Q: A lone tyrosine, the only one in the chain, marks a largely helical site on phosphoribosyl-ATP pyrophosphatase from Methylibium petroleiphilum, an enzyme of histidine biosynthesis. That protein is the target for an 89-residue minibinder.

The target sequence is: MSGDDTLARLAAVIESRRGGDPEASYVARLFHKGTDAILKKVGEEATEFVMAAKDGDRPKIVAEAADLWFHAMVALAHFGLTPAQVLAELERREGQSGLEEFALRKVRGREAESTKESGP

The starting binder is: GESIDEYFERKYANPESRNILKILRYAVNSVAYYRRRGRNPTVGEMKRFIRENYGAVASDELLRRMARVLLGSEGLYEARKALAEVFRR

Folding the sequences together gives this model.
Amino acid sequence: MSGDDTLARLAAVIESRRGGDPEASYVARLFHKGTDAILKKVGEEATEFVMAAKDGDRPKIVAEAADLWFHAMVALAHFGLTPAQVLAELERREGQSGLEEFALRKVRGREAESTKESGP
Amino acid sequence: GESIDEYFERKYANPESRNILKILRYAVNSVAYYRRRGRNPTVGEMKRFIRENYGAVASDELLRRMARVLLGSEGLYEARKALAEVFRR
């Protein structure tokens, strides 16, 4: 279940800029320029994020992560995709990881049960 | 206050911010030049190499930040090099 209304609101803002005036809106200008311009910004913000991380500048790490996420959302919108689809994929992976944890818990539980239950 | 559009217009008023992948590519090439010769460049050497080979000027601060990325790990250098090549003009 997606509980992050912020991503949905941002996606709506991004979508609202599609077909808008490139002179009046940065996001409209990105859509106007197309695929290569949008993907270039994703690469640029990823670079900024890595540099902020190597700097150890915690506030800047957050700021650059937000900028990176924002441009990834513009890229998603450009391809007709949504943040909800990304969250669904991450949740799928959590289910897979949860199954691994469940299997590990079963092994640990059997070991603990074996140790604990040997008395009765 | 500031709208999403206004925020990014302000951020990218800076030419270095607009050209960071290009400058990264130049920085990677400068590091590769010195690494083939068995050492790492200084920031000054990177700056001179970029000016002399590409006619571009990058600030000492930006190149210092890039050096921390490029020279801190062999694996990280190769990852940055690969990324820079993807956005080649």

Where does this design stand?

A: It has no reliably predicted position on the target. All structures and binding effects here are computed, and none should be taken as an experimental finding. Each trial mutates the best binder so far, the incumbent, and is compared with it.

Q: What does Gly75Glu do to target engagement?

A: It probably strengthens it. The binder now has a defined modelled position, yet its Glu75, in helix 5, makes no lasting contact with the target, so the effect seems indirect. Glutamate favors helices more than glycine does and may steady the fold. The mutation is carried forward.

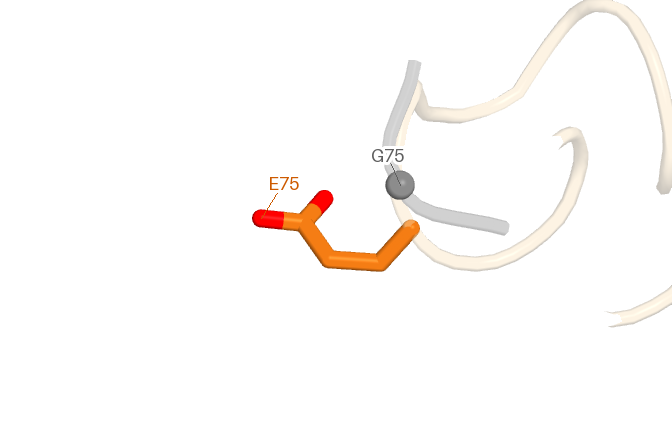
Gly75Glu, with the old residue gray and the new one orange; target residues, blue in close-ups, are too distant to appear here. Only one of the repeated predictions is pictured each time, with dashes for its possible hydrogen bonds; the text follows the consensus of the predictions, so the two can differ.

Q: Does Phe8Leu compromise recognition of the target?

A: Yes, predicted recognition suffers badly. Phe8, in binder helix 1, nestles among target Tyr26, Asp67, Phe70 and His71, whereas the leucine variant cannot be placed with confidence. Leucine is hydrophobic too, but presumably lacks the broad, flat face this aromatic cluster needs. Phe8 stays.

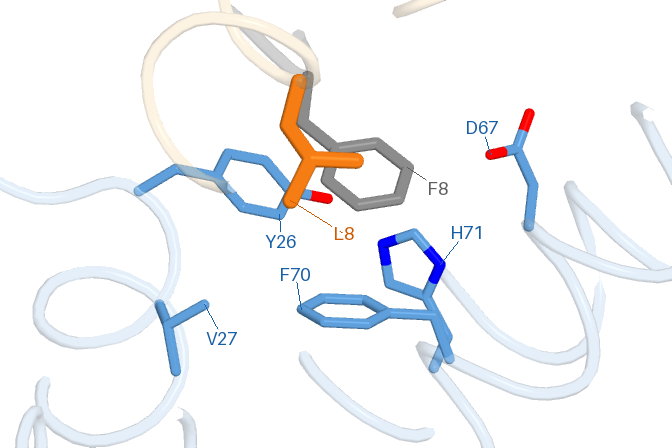
Phe8Leu beside target Tyr26, Val27, Asp67, Phe70 and His71.

Q: A colleague thinks Leu62Asn binds more poorly than the incumbent. Is that so?

A: Yes, according to the prediction. Leu62, in binder helix 4, rests against target Met51, while asparagine keeps no stable contact. A polar amide is probably a poor partner for the greasy methionine side chain, and the mutation is dropped.

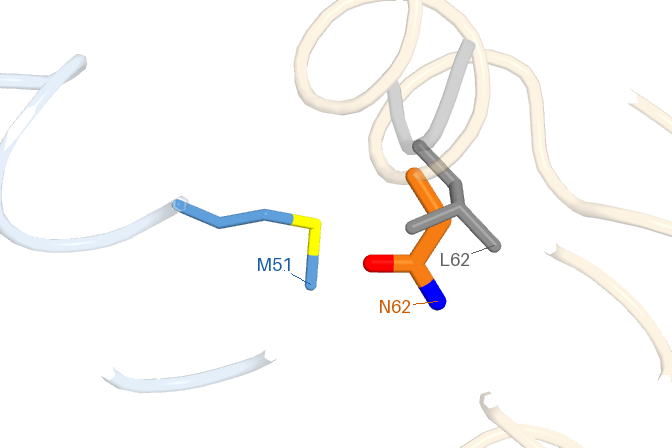
Leu62Asn beside target Met51.

Q: Is binding enhanced by Arg65Pro?

A: No, predicted binding is greatly diminished. Arg65, also in binder helix 4, lies against target Met51 and forms a salt bridge with Asp55, despite the target's like-charged Lys60 nearby. With proline, no convincing complex emerges. Proline cannot make that bridge and may also distort the helix.

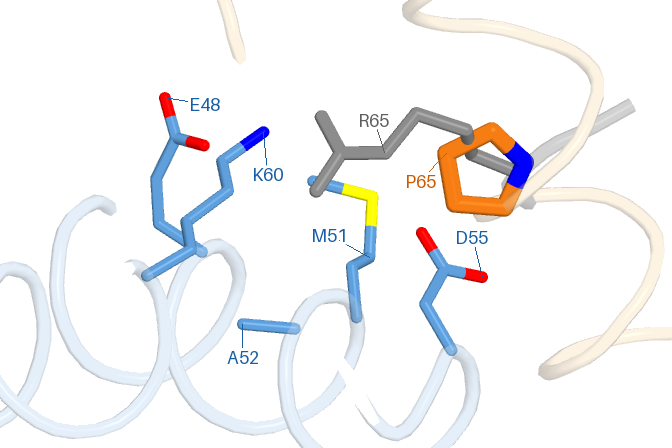
Arg65Pro with target Glu48, Met51, Ala52, Asp55 and Lys60.

Q: Does Phe87Ala retain, exceed or fall short of the incumbent's binding?

A: It is predicted to fall short. Phe87, in binder helix 5, covers target Leu39 and Lys40, and with alanine the binder's placement becomes uncertain. A methyl group probably cannot span the leucine and the lysine's hydrocarbon stem as the ring does.

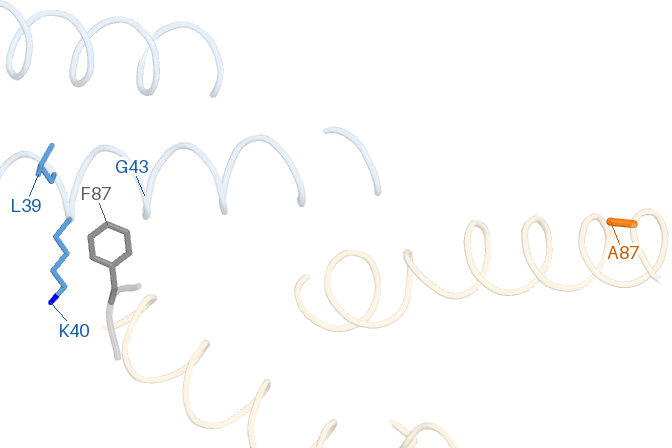
Phe87Ala, superimposed on the incumbent's pose, with target Leu39, Lys40 and Gly43.

Q: What is the consequence of Phe8Ile + Gly72Trp for engagement?

A: Probably far weaker engagement. In the incumbent, Phe8 fills the target's aromatic cluster and Gly72, in helix 4, just grazes target Lys54. The variant has no dependable docking arrangement. Losing the ring could be enough, given Phe8Leu, but the bulky tryptophan may contribute.

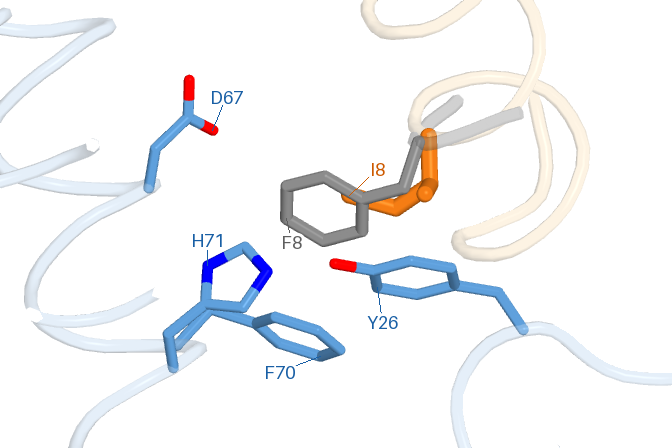
Phe8Ile with target Tyr26, Asp67, Phe70 and His71.

Q: Does Arg65Tyr compromise recognition?

A: Yes, severely in the prediction, which no longer settles on a bound position. Tyrosine could in principle pack against target Met51, but has no positive charge for target Asp55. Since it suits a helix better than proline, the two results together suggest that the arginine side chain itself matters.

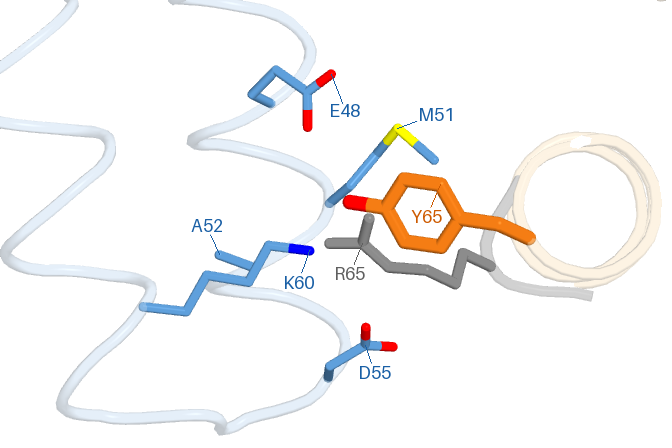
Arg65Tyr with target Glu48, Met51, Ala52, Asp55 and Lys60.

Q: My colleague expects Asp5Glu + Leu21Ile to bind less well than the incumbent. Do you agree?

A: Yes, computed binding is weaker. Asp5, in binder helix 1, makes a salt bridge with target Arg17 and hydrogen bonds to target Ser25 and the backbone of Tyr26 and Val27. Glutamate keeps these and adds packing. In binder helix 2, Ile21 keeps leucine's contacts with target Gly43 and Glu44 and adds Lys40. Binder Glu9 does stop packing against target Tyr26, but the contacts do not clearly explain the decline.

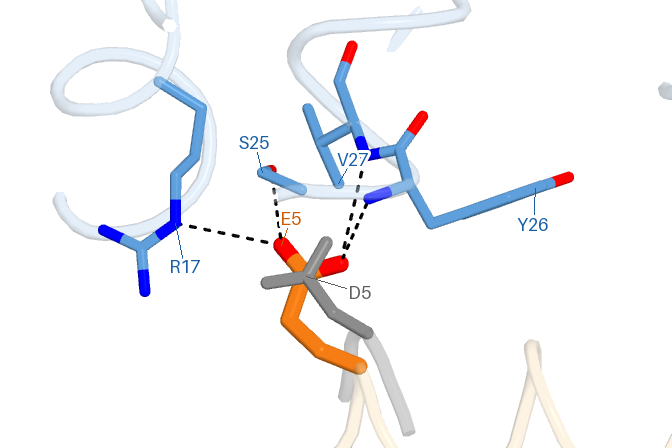
Asp5Glu with target Arg17, Ser25, Tyr26 and Val27.

Q: Does Asp5Gln + Leu83Ser enhance binding?

A: No, modelled binding drops sharply, leaving no trustworthy placement. Glutamine removes the charge that pairs with target Arg17. Leu83, in binder helix 5, only brushes target Gly43 and Thr47, though a small polar serine might loosen the binder's own packing. Either mutation could be responsible.

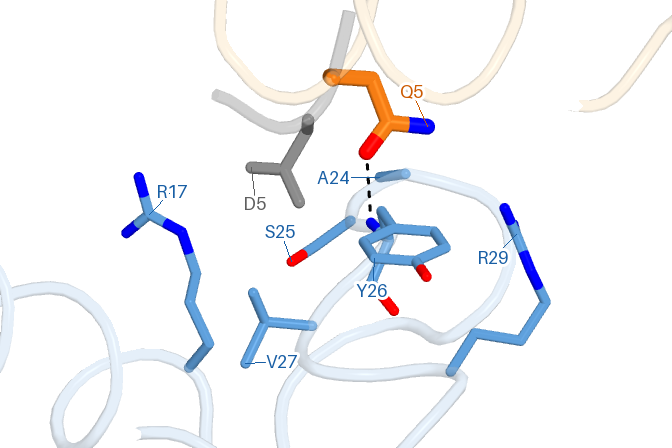
Asp5Gln with target Arg17, Ala24, Ser25, Tyr26, Val27 and Arg29.

Q: Does Phe8Met + Tyr12Ala match, beat or trail the incumbent?

A: It trails in predicted binding. Binder Met8 still reaches target Tyr26 and Phe70, but not Asp67 or His71. Along the same helix, Tyr12 lies against target Tyr26, Lys41 and His71 and hydrogen bonds to Glu45, while alanine merely skims Tyr26 and Lys41.

Binder Ile20 gains contact with target Thr47, but binder Tyr7 loses target Asp67, and binder Lys11 loses its bridge to target Glu45. The smaller pair seems to loosen helix 1's hold.

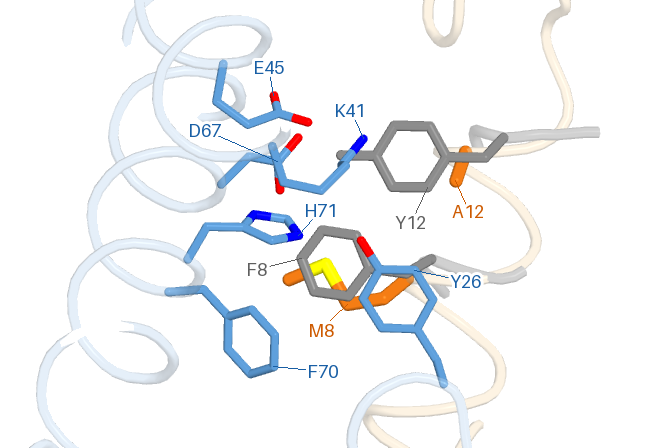
Phe8Met + Tyr12Ala with target Tyr26, Lys41, Glu45, Asp67, Phe70 and His71.

Q: What do you predict for engagement with Phe8Tyr?

A: Probably much weaker engagement, with no well-defined complex. The ring is preserved, so being aromatic is not sufficient. The added hydroxyl may be crowded or buried without a partner among target Tyr26, Asp67, Phe70 and His71. This pocket appears to select for both shape and an apolar tip.

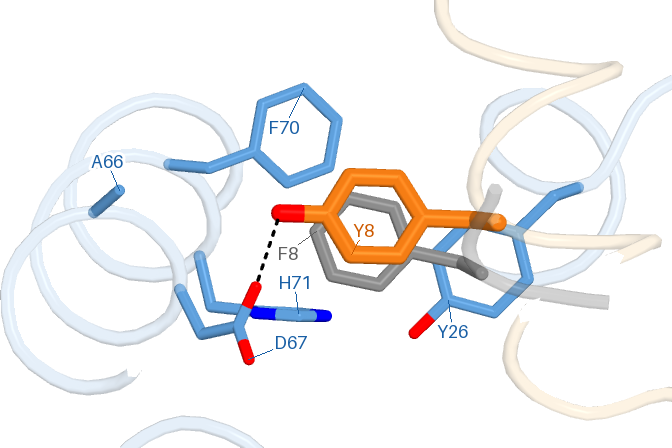
Phe8Tyr with target Tyr26, Ala66, Asp67, Phe70 and His71.

Q: Is recognition compromised by Met66Val + Arg68Tyr?

A: Yes, the predicted loss is large, and the binder's position becomes unresolved. Both residues sit in binder helix 4, where Met66 hardly reaches target Met51, while Arg68 lies along target Lys54 and pairs with Asp55. Losing that salt bridge is a plausible cause, but so is valine's poor fit to helices.

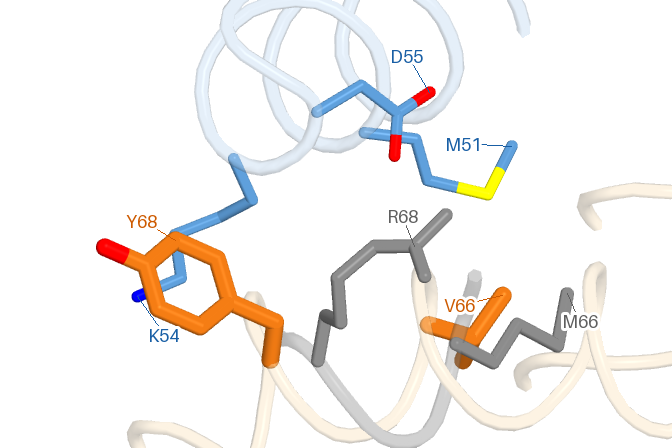
Met66Val + Arg68Tyr, superimposed on the incumbent's pose, with target Met51, Lys54 and Asp55.

Q: Is Glu9Gln + Leu76Val a poorer binder than the incumbent, as my colleague suspects?

A: Yes, it is expected to be far poorer. Glu9, in binder helix 1, touches target Tyr26 and bridges to Arg29, while Leu76, in binder helix 5, leans on target Lys54. The variant finds no credible fit. One mutation removes a charge and the other shortens a hydrophobic side chain, and this trial cannot separate them.

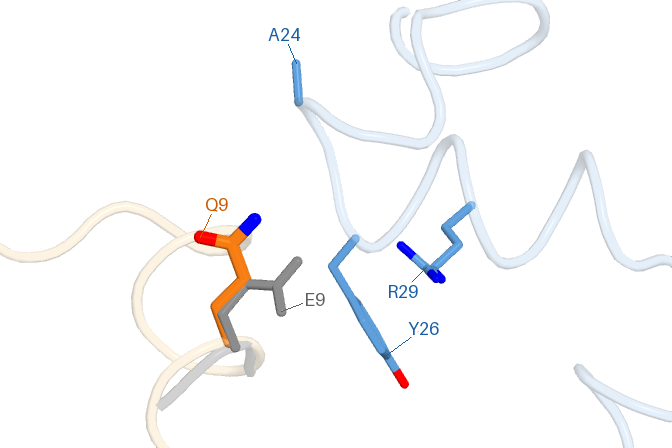
Glu9Gln with target Ala24, Tyr26 and Arg29.

Q: Is binding enhanced by Glu9Arg + Ile20Leu?

A: No, predicted binding is essentially unaltered. Binder Arg9 trades the contacts with target Tyr26 and Arg29 for a hydrogen bond to the backbone of target Ala24. In binder helix 2, Ile20 meets target Glu44 and Met51, and leucine extends this to Thr47 and Glu48. The mutations may both be neutral or may cancel. The incumbent still carries only Gly75Glu.

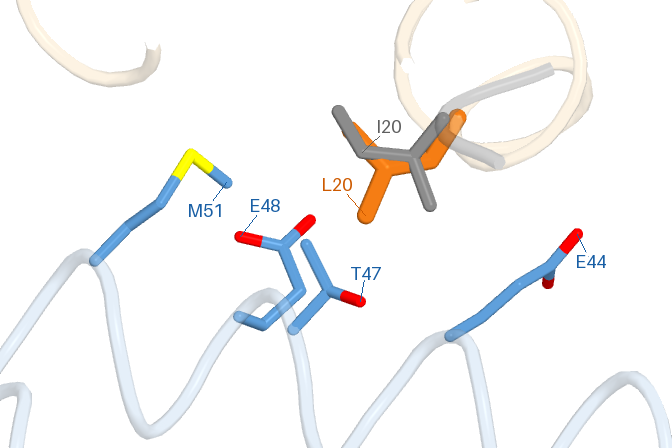
Ile20Leu with target Glu44, Thr47, Glu48 and Met51.

Q: Does Glu9Ile alone retain, exceed or fall short of the incumbent's binding?

A: It retains it in the prediction, so the incumbent stands. Isoleucine makes only glancing contact with target Tyr26 and Arg29, so the salt bridge looks dispensable. That shifts suspicion to Leu76Val in the earlier pair, although glutamine at binder position 9 is untested alone.

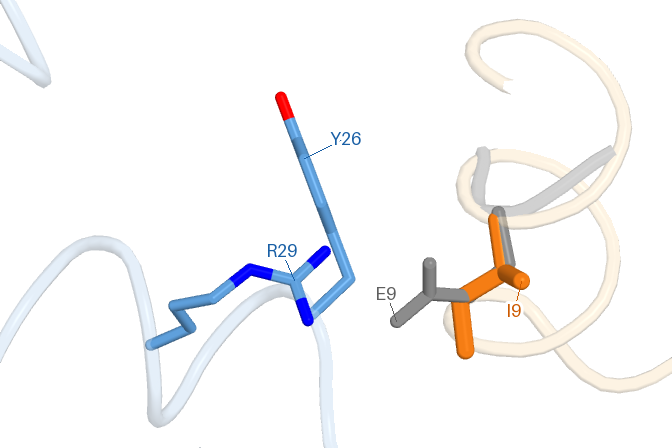
Glu9Ile with target Tyr26 and Arg29.

Q: How should Ile20Leu + Ala84Val affect engagement?

A: Probably much stronger engagement, and both mutations are carried forward. Binder Leu20 again adds target Thr47 and Glu48 to Glu44 and Met51, perhaps because branching farther from the backbone fits this helix surface better. Position 84, in binder helix 5, has no persistent target contact as alanine or valine, though valine might improve internal packing. Ile20Leu brings no net gain alongside Glu9Arg, so the credit belongs to the present pair.

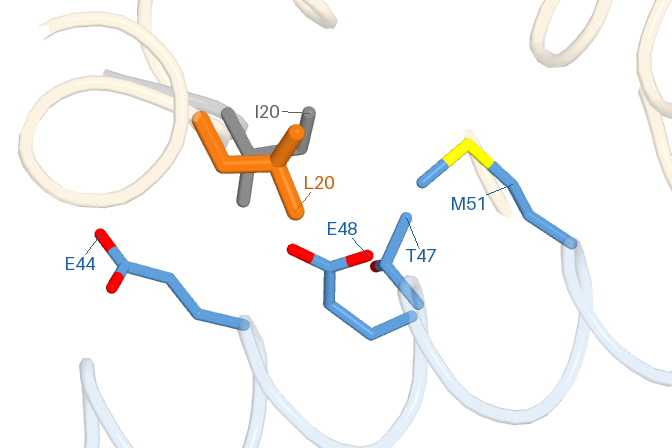
Ile20Leu among target Glu44, Thr47, Glu48 and Met51.

Q: Does Arg80Phe compromise recognition?

A: No, predicted recognition improves. Arg80, in binder helix 5, hydrogen bonds to target Thr47, whereas phenylalanine packs against Thr47 and Val50. Binder Phe87 also gains target Gly43, while binder Leu62 leaves target Met51. The methyl groups of threonine and valine plausibly reward an apolar ring more than a flexible, charged partner. This variant becomes the incumbent.

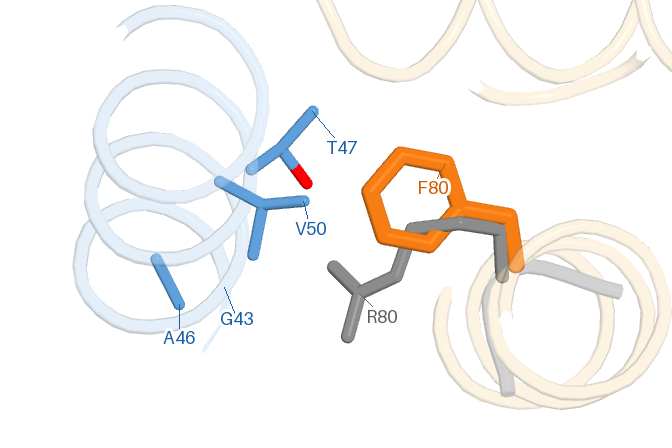
Arg80Phe with target Gly43, Ala46, Thr47 and Val50.

Q: My colleague thinks Lys11His weakens binding relative to that incumbent. Is it true?

A: Yes, the prediction agrees. Lys11, in binder helix 1, forms salt bridges with target Glu45, Glu64 and Asp67, while histidine offers just a hydrogen bond to Asp67. Shorter and mostly neutral, it probably serves this acidic patch poorly. Binder Tyr7 also loses target Asp67, and binder Glu9 its packing on target Tyr26. New packing by binder Asp5 on target Arg17 and binder Tyr12 on target Glu45 apparently does not compensate.

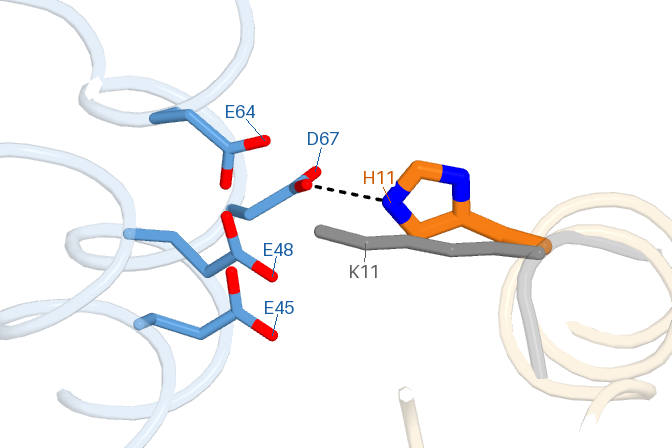
Lys11His with target Glu45, Glu48, Glu64 and Asp67.

Q: Which design is best overall?

A: The one carrying Ile20Leu + Gly75Glu + Arg80Phe + Ala84Val. It is predicted to bind far better than the start, with a confidently modelled interface.

Its sequence is: GESIDEYFERKYANPESRNLLKILRYAVNSVAYYRRRGRNPTVGEMKRFIRENYGAVASDELLRRMARVLLGSEELYEAFKALVEVFRR

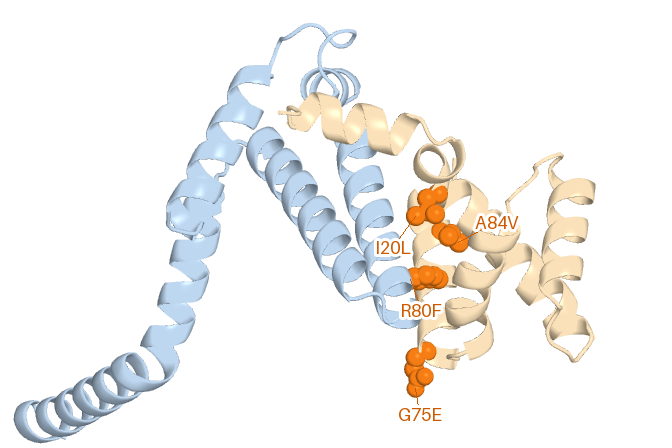
The final complex, with the target pale blue, the binder pale orange and the side chains that differ from the start as orange spheres.

Q: What does this target want from a binder?

A: In binder helix 1, the predictions favor phenylalanine at position 8, set among target Tyr26, Phe70 and His71, and lysine at 11, facing the acidic patch. Binder Asp5, paired with target Arg17, and binder Tyr12, bonded to target Glu45, also look worth keeping, though the evidence comes from paired mutations. Position 9 is more tolerant.

Along the target surface from Leu39 to Asp55, they favor substantial hydrophobic side chains on the binder: phenylalanine at 80 and 87 and, less certainly, leucine at 20 and 76. Target Asp55 is best met by arginine at binder position 65 and probably 68. Away from direct contact, they favor binder Glu75, and Val84 together with Leu20.

They argue against replacing binder Phe8, even with tyrosine, removing the charges that face the target's acidic residues, shrinking binder Phe87, or putting a polar asparagine at binder position 62.